Biochemist: The target is a fungal-type protein kinase domain-containing protein from Rhodofomes roseus: MALDLLRQGKPPANLYRHDLESFLYLLAYVCAVWDPENKRFDRMHAWERETLIEIWANKHGFLMKREVYDEVFKHAHPSLKHLAEYESESSWISTLVGVFSLIEAHATTIMALQSVQSGSRRSPQAAAALEARIKKNEADRESEISYEMFMDILGASPDV

The starting minibinder is: MTEEQKELIAKFNKKVLKELPEDLVKILENASSNKDLKKVSKEIRKEFVDAIREYHRFYKEVLQ

A model of the two together, with the target as the first chain:
Amino acid sequence: MALDLLRQGKPPANLYRHDLESFLYLLAYVCAVWDPENKRFDRMHAWERETLIEIWANKHGFLMKREVYDEVFKHAHPSLKHLAEYESESSWISTLVGVFSLIEAHATTIMALQSVQSGSRRSPQAAAALEARIKKNEADRESEISYEMFMDILGASPDV
Amino acid sequence: MTEEQKELIAKFNKKVLKELPEDLVKILENASSNKDLKKVSKEIRKEFVDAIREYHRFYKEVLQ
């Protein structure tokens, strides 16, 4: 489930990029918890918590913090670990994490700017500049990923 | 959540999440006994690509 849908408050409408984000988490899950002895997927305990805020925090850390990313793949099967090698051009998972971390960074920036916007009195020019920064981050956030970009990262044609 | 969004999620779940895990298990059973990392990656990539294309086709044909 995409981070926007796990966030506290009023959930946004489900967007196409939210489903693309879910494909990333499924790919990471497959690589992280495959159990070859029992021929099944183990539990991703960090992402199977009882509260949405715990799941959000763990997925946020996965996207934003290298140490959380490394912990997710700590016990990954050797045959799959190369898909998650950080800073590898052949790593689909780390490349996609880079894209979705940018989307989350925009969300963090928007929330911070909205907090400032709700605060102290300011000139009309300063208020307009603040609103313009929020709108730019919102637009940039939506442009960071597409079906075509996701398929390109996987090395596949977008043609259906 | 709109009824349209619920239908999109349900079709994603039915076709992609049910079939995709089953196909990945078959690939990964083979991978446990196979040191060819390029072959495993290619097979996993193909299954994800196929699933995402199916989702995109369905999204365009049903929801747009």

Structural biologist: All structures and binding effects here are model predictions, not measurements.

Biochemist: The first mutant changes the binder's L to V at position 24, S to Y at 32, R to L at 45 and I to A at 52. On the target, L24 grazes V30 and F41, S32 has no steady partner, R45 meets W92 and hydrogen-bonds to the L154 and G155 backbone, and I52 nestles among F23, Y147, F150 and M151. Gain or loss?

Structural biologist: A predicted loss, with no reliable placement on the target. Alanine may leave I52's hydrophobic pocket underfilled, but no change is isolated. The starting design remains the parent.

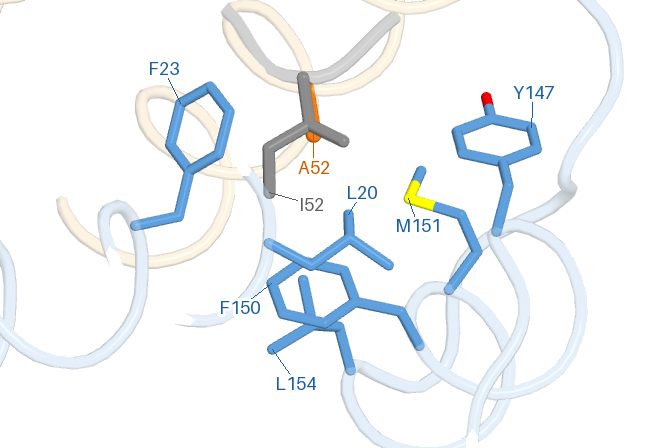
I to A at position 52 near target F23, Y147, F150 and M151, with the old side chain gray, the new orange and target residues blue. Only one of the repeated predictions is pictured each time, with dashes for its possible hydrogen bonds; the text goes by what most predictions agree on, which may be fewer bonds.

Biochemist: True or false: S to A at position 32 alone, in a binder loop, strengthens binding.

Structural biologist: False; predicted binding is essentially unchanged. Alanine finds no lasting contact either, so the parent stays.

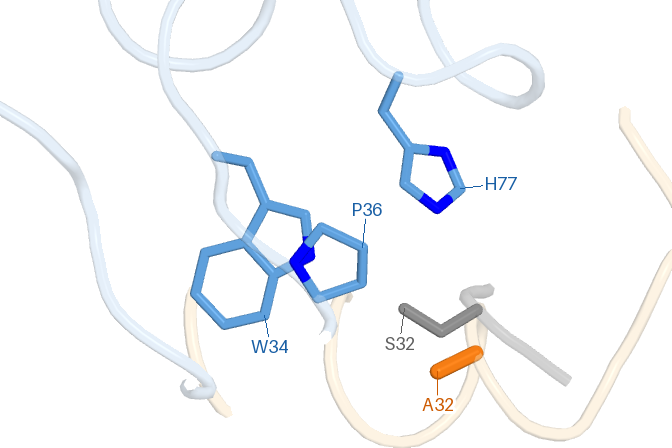
S to A at position 32, with target W34, P36 and H77.

Biochemist: Take L to I at position 28, V to T at 49, R to E at 53 and R to Y at 57. On the target, L28 touches W34, F41 and L80; V49 touches M151, L154 and A156; R53 meets M151 and bonds to the S157 and D159 backbone; R57 brushes V160. Is this likely to hurt?

Structural biologist: Yes, badly, in the prediction, and the binding geometry becomes uncertain. Glutamate near target D159 could be repelled, though any of these changes might contribute.

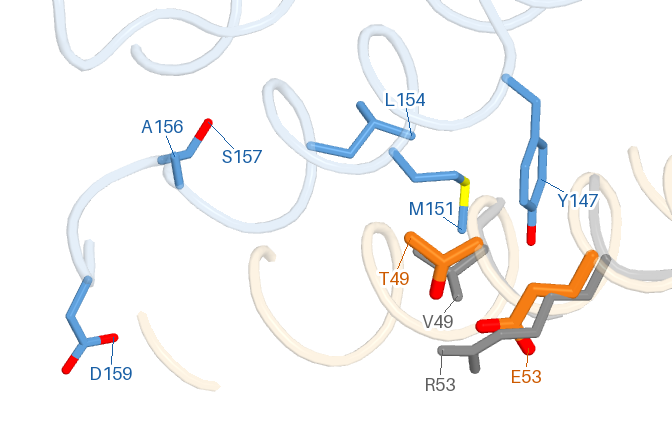
R to E at position 53 and V to T at 49, with target M151, L154, S157 and D159.

Biochemist: Which way does affinity move with E to Y at position 29, which skims target W34 and K39, plus R to M at 53?

Structural biologist: Downward, as modelled. No dependable complex emerges, so there are no contacts to explain why.

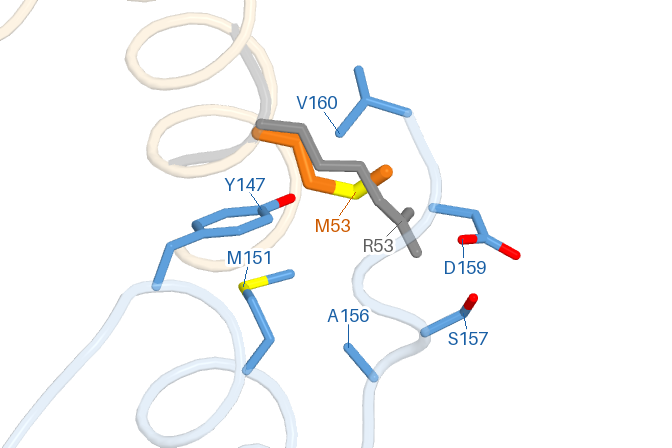
R to M at position 53, with target M151, S157 and D159.

Biochemist: Consider L to A at position 28, L to S at 37, R to M at 45 and R to F at 53. L37 lies against target S79 and H82. Better or worse binder?

Structural biologist: Predicted worse, again without a trustworthy placement. Shrinking L28 plausibly strips hydrophobic contact from target W34, F41 and L80, but its share is unknown.

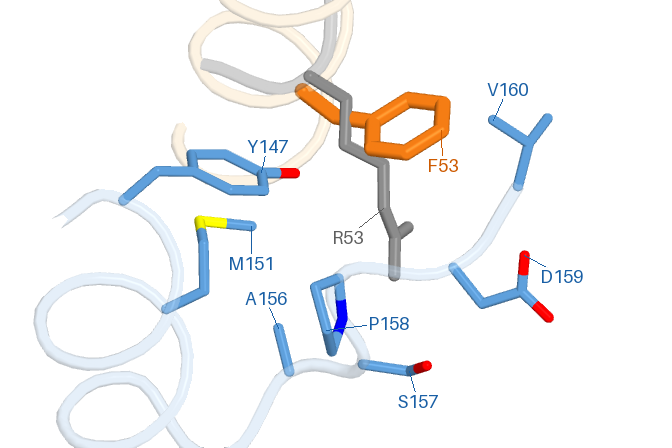
R to F at position 53, with target M151, S157 and D159.

Biochemist: Is S to R at position 41 beneficial? That serine, in the binder's second helix, hydrogen-bonds to target H82.

Structural biologist: Yes, the predicted benefit is large, and this becomes the parent. Arginine lies along target H82, L83 and W92 and bonds to the S90 backbone. Its length probably lets it cover that surface while delivering a polar tip beyond serine's reach. Binder L24 also settles against target V30 and F41, while binder F48 loses target F23.

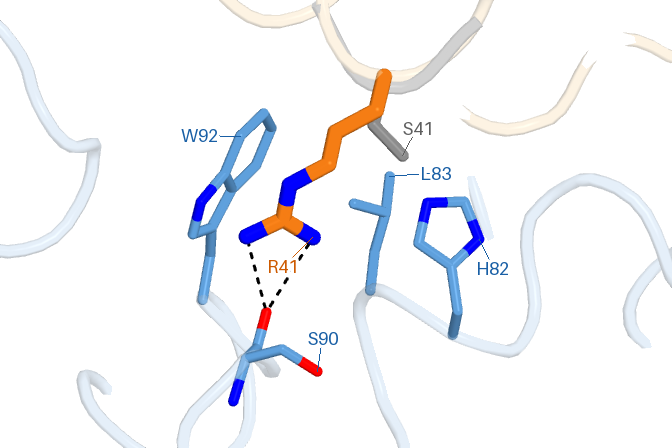
S to R at position 41, with target H82, L83, S90 and W92.

Biochemist: Would F to L at position 48 be a gain or a loss? The ring rests on target L26 and L27.

Structural biologist: A computed loss. Leucine touches target L154 instead, and binder R41 loses target H82. The smaller side chain apparently cannot span the same hydrophobic surface.

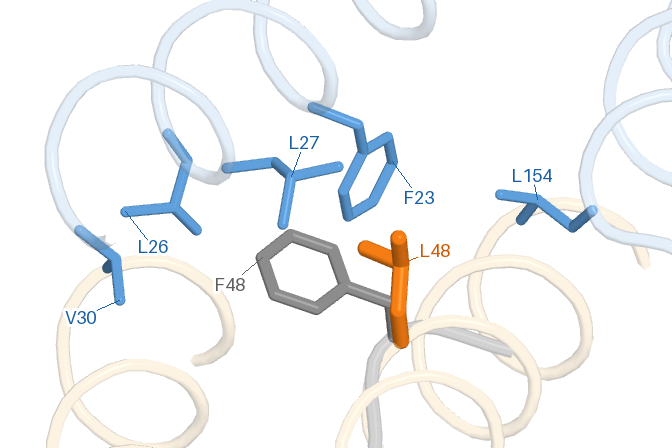
F to L at position 48, with target L26, L27 and L154.

Biochemist: True or false: R to W at position 41 with I to V at 44 strengthens binding. Both old residues touch target L83.

Structural biologist: False; predicted binding gets much weaker, and the binder's placement is unresolved. Tryptophan may be too rigid to follow arginine's path, or valine too short.

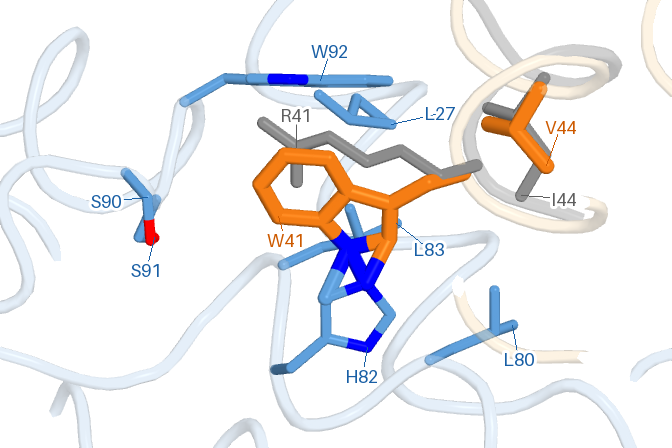
R to W at position 41 and I to V at 44, with target L83, S90 and W92.

Biochemist: Is L to I at position 28 alone likely to hurt? This first-helix leucine meets target W34, F41 and L80.

Structural biologist: Yes, it is expected to hurt greatly. Isoleucine keeps those partners and adds target V30, while binder L24 loses target F41 and binder E29 trades target K39 for W34. The contacts hardly explain such a drop; branching near the backbone may fit poorly.

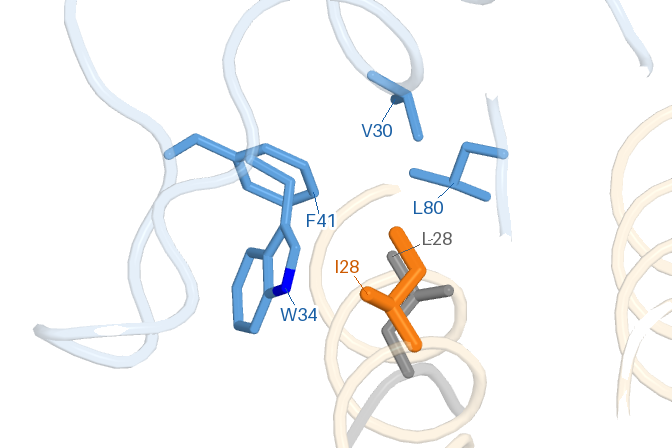
L to I at position 28, with target V30, W34, F41 and L80.

Biochemist: Where does affinity go with V to F at position 40 and R to S at 53? V40 grazes target S79 and L80; R53 now touches target M151 and V160 alongside its backbone bonds.

Structural biologist: Nowhere; the prediction stays put, as does the parent. F40 finds no steady partner, and S53 only skims target Y147 and M151. So R53's hydrogen bonds look dispensable here, and their loss is a doubtful explanation for earlier setbacks.

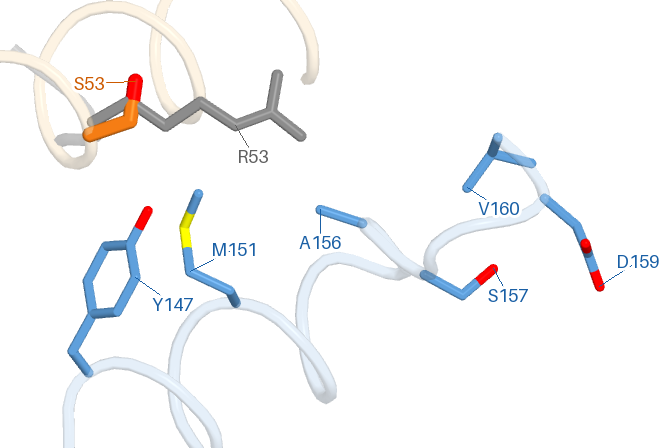
R to S at position 53, with target Y147, M151, S157 and D159.

Biochemist: Take L to Y at position 20, E to A at 29, A to W at 51 and R to K at 57. On the target, L20 touches L26, E29 touches K39, A51 brushes F23 and R57 brushes V160. Better or worse?

Structural biologist: Much worse, by prediction. W51 rests on target F23 and A29 on target W34, but Y20 and K57 hold nothing steadily, and binder L24 and L28 both lose target F41. The bulky rings may shift the first helix.

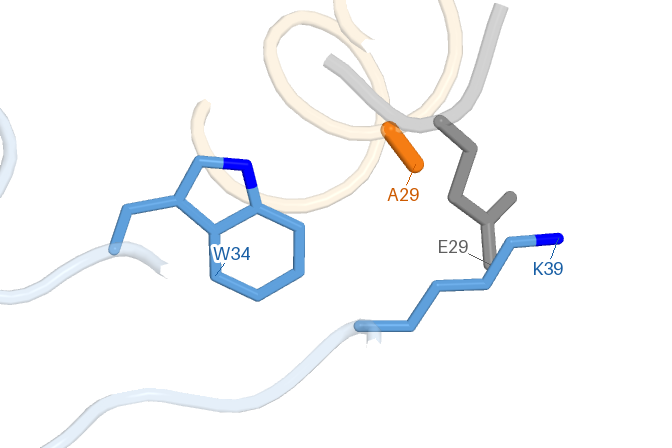
E to A at position 29, with target W34 and K39.

Biochemist: Is L to F at position 28 with R to L at 53 beneficial? Both start with the contacts just described.

Structural biologist: No, it is computed to be detrimental. F28 keeps leucine's partners and adds target V30 and C31, while L53 merely grazes target Y147 and D159. Since serine is tolerated at 53, I suspect crowding at 28, though neither change is isolated.

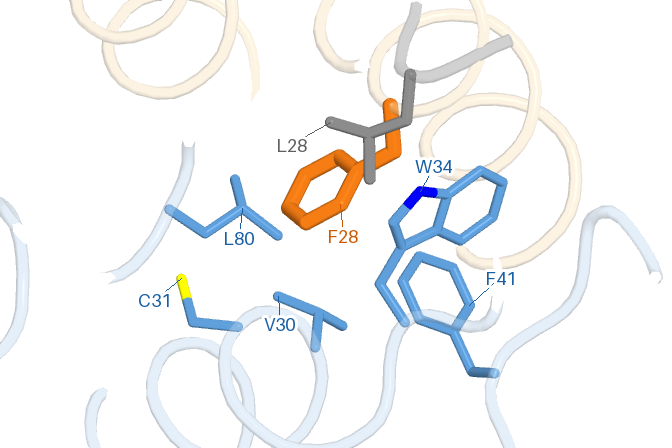
L to F at position 28, with target V30, C31, W34, F41 and L80.

Biochemist: Gain or loss with R to I at position 45, now touching target W92, and I to E at 52, in its hydrophobic pocket?

Structural biologist: A large predicted loss, with no credible bound arrangement. Burying a charge among target F23, Y147, F150 and M151 should be costly, although the change at 45 may matter too.

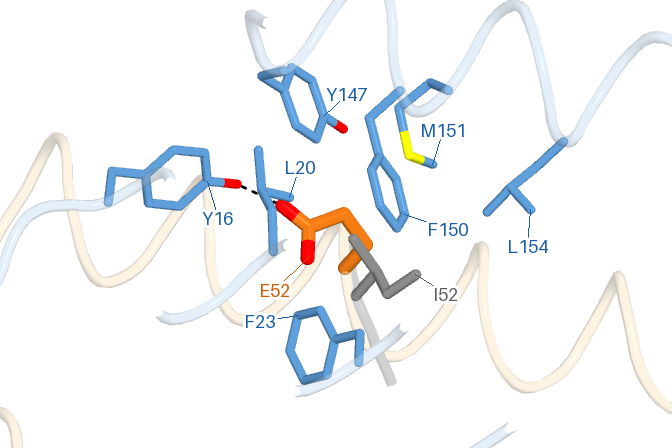
I to E at position 52, with target F23, Y147, F150 and M151.

Biochemist: True or false: P to K at position 21 with H to W at 56 strengthens binding. On the target, P21 touches L26 and F41, while H56 bonds to Y16 and touches Y147.

Structural biologist: True, modelled binding improves, and this becomes the parent. K21 keeps proline's partners and reaches target Y29. W56 gives up the hydrogen bond but lies against both tyrosines. Binder L20 and F48 gain target F23, while binder L24 loosens. Broader contact with aromatic rings probably helps, through either change or both.

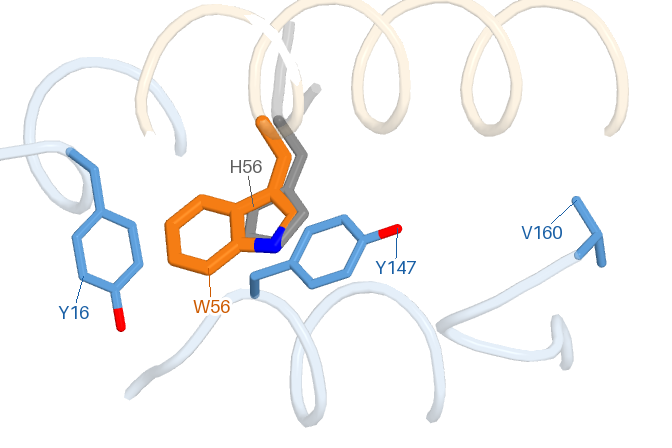
H to W at position 56, with target Y16 and Y147.

Biochemist: Consider L to Y at position 20, L to I at 24, R to Y at 41 and V to A at 49. L20 now meets target F23 and L26, L24 skims target V30 and F41, and the others retain their earlier contacts. Likely to hurt?

Structural biologist: Yes, severely, according to the model. Y41 bonds to the target's S90 to W92 backbone, Y20 bonds to target F23's backbone, I24 touches target V30 and A49 loses target A156. Meanwhile binder K21, L28 and E29 lose target Y29, F41 and K39 respectively. The added bonds may not repay a displaced first helix.

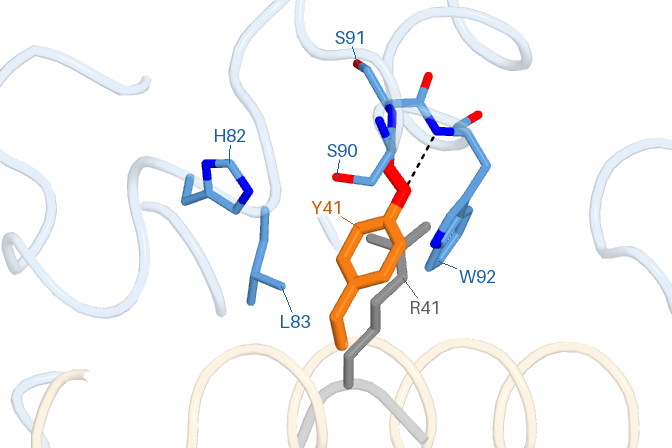
R to Y at position 41, with target L83, S90, S91 and W92.

Biochemist: Which way does affinity move with V to L at position 25, V to S at 49, R to K at 53 and Y to N at 55? On the target, V25 touches F41; V49 touches M151, L154 and A156; R53 touches M151 and V160 and bonds to S157; Y55 touches Y16, D19 and F23 and bonds to D19.

Structural biologist: Upward, as predicted, giving a new parent. On the target, L25 reaches W34 and R40 as well as F41, and K53 adds Y147 and a bond to D159's backbone. S49 retains only M151, and N55 keeps F23 and the D19 bond. Leucine's extra reach may help, but the credit cannot be divided.

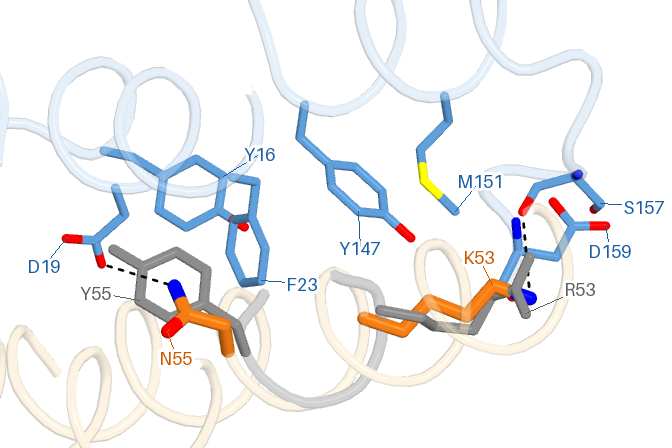
R to K at position 53 and Y to N at 55, with target D19, F23, Y147, S157 and D159.

Biochemist: Does L to A at position 37, now touching only target S79, make a better or worse binder?

Structural biologist: Neither; it stays comparable in the prediction. Alanine just brushes target S79 and H82, suggesting leucine adds little there. The parent stays.

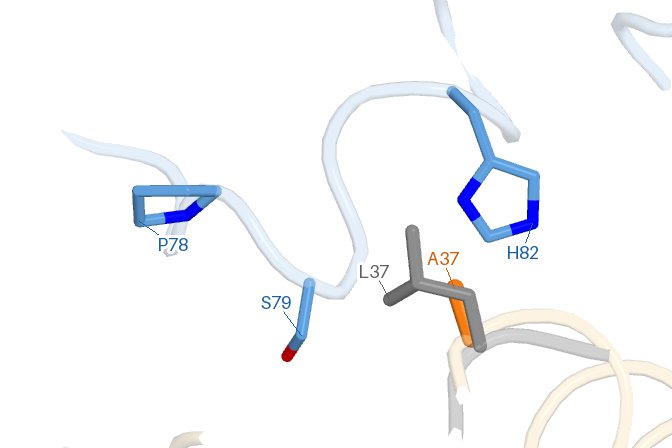
L to A at position 37, with target S79 and H82.

Biochemist: Which design is best overall?

Structural biologist: That parent, carrying K21, L25, R41, S49, K53, N55 and W56. It is predicted to bind far better than the start, with a confidently modelled interface: MTEEQKELIAKFNKKVLKELKEDLLKILENASSNKDLKKVRKEIRKEFSDAIKENWRFYKEVLQ

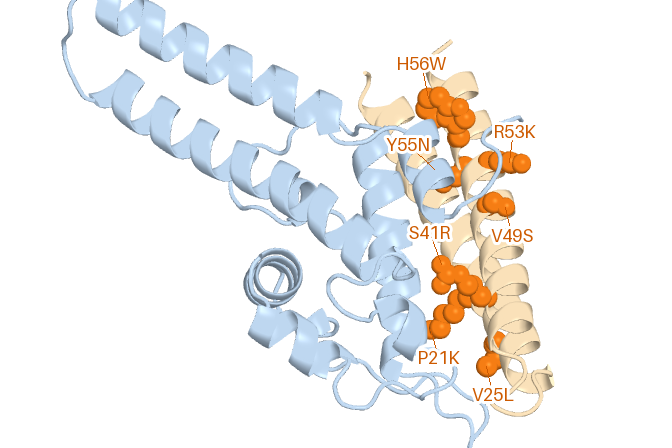
The final complex, with the target pale blue, the binder pale orange and side chains differing from the start as orange spheres.

Biochemist: What does this target want from a binder?

Structural biologist: The predictions favor well-fitted hydrophobic side chains with long polar ones alongside. Single changes support arginine at 41, reaching target L83, W92 and the S90 backbone; phenylalanine at 48, over target L26 and L27; and leucine at 28, against target W34, F41 and L80.

Combined changes suggest keeping isoleucine at 52 in the target's F23, Y147, F150 and M151 pocket, leucine at 20 and arginine at 45. They also favor lysine at 21, leucine at 25 and tryptophan at 56 against target aromatics, with a hydrogen-bonding side chain at 55 for target D19. Positions 32, 37, 40, 49 and 53 tolerate some substitution.

Avoid isoleucine at 28 and leucine at 48 and, less certainly, rings at 20, 28 or 41 and a small or charged residue at 52. Extra contacts alone do not ensure better predicted binding.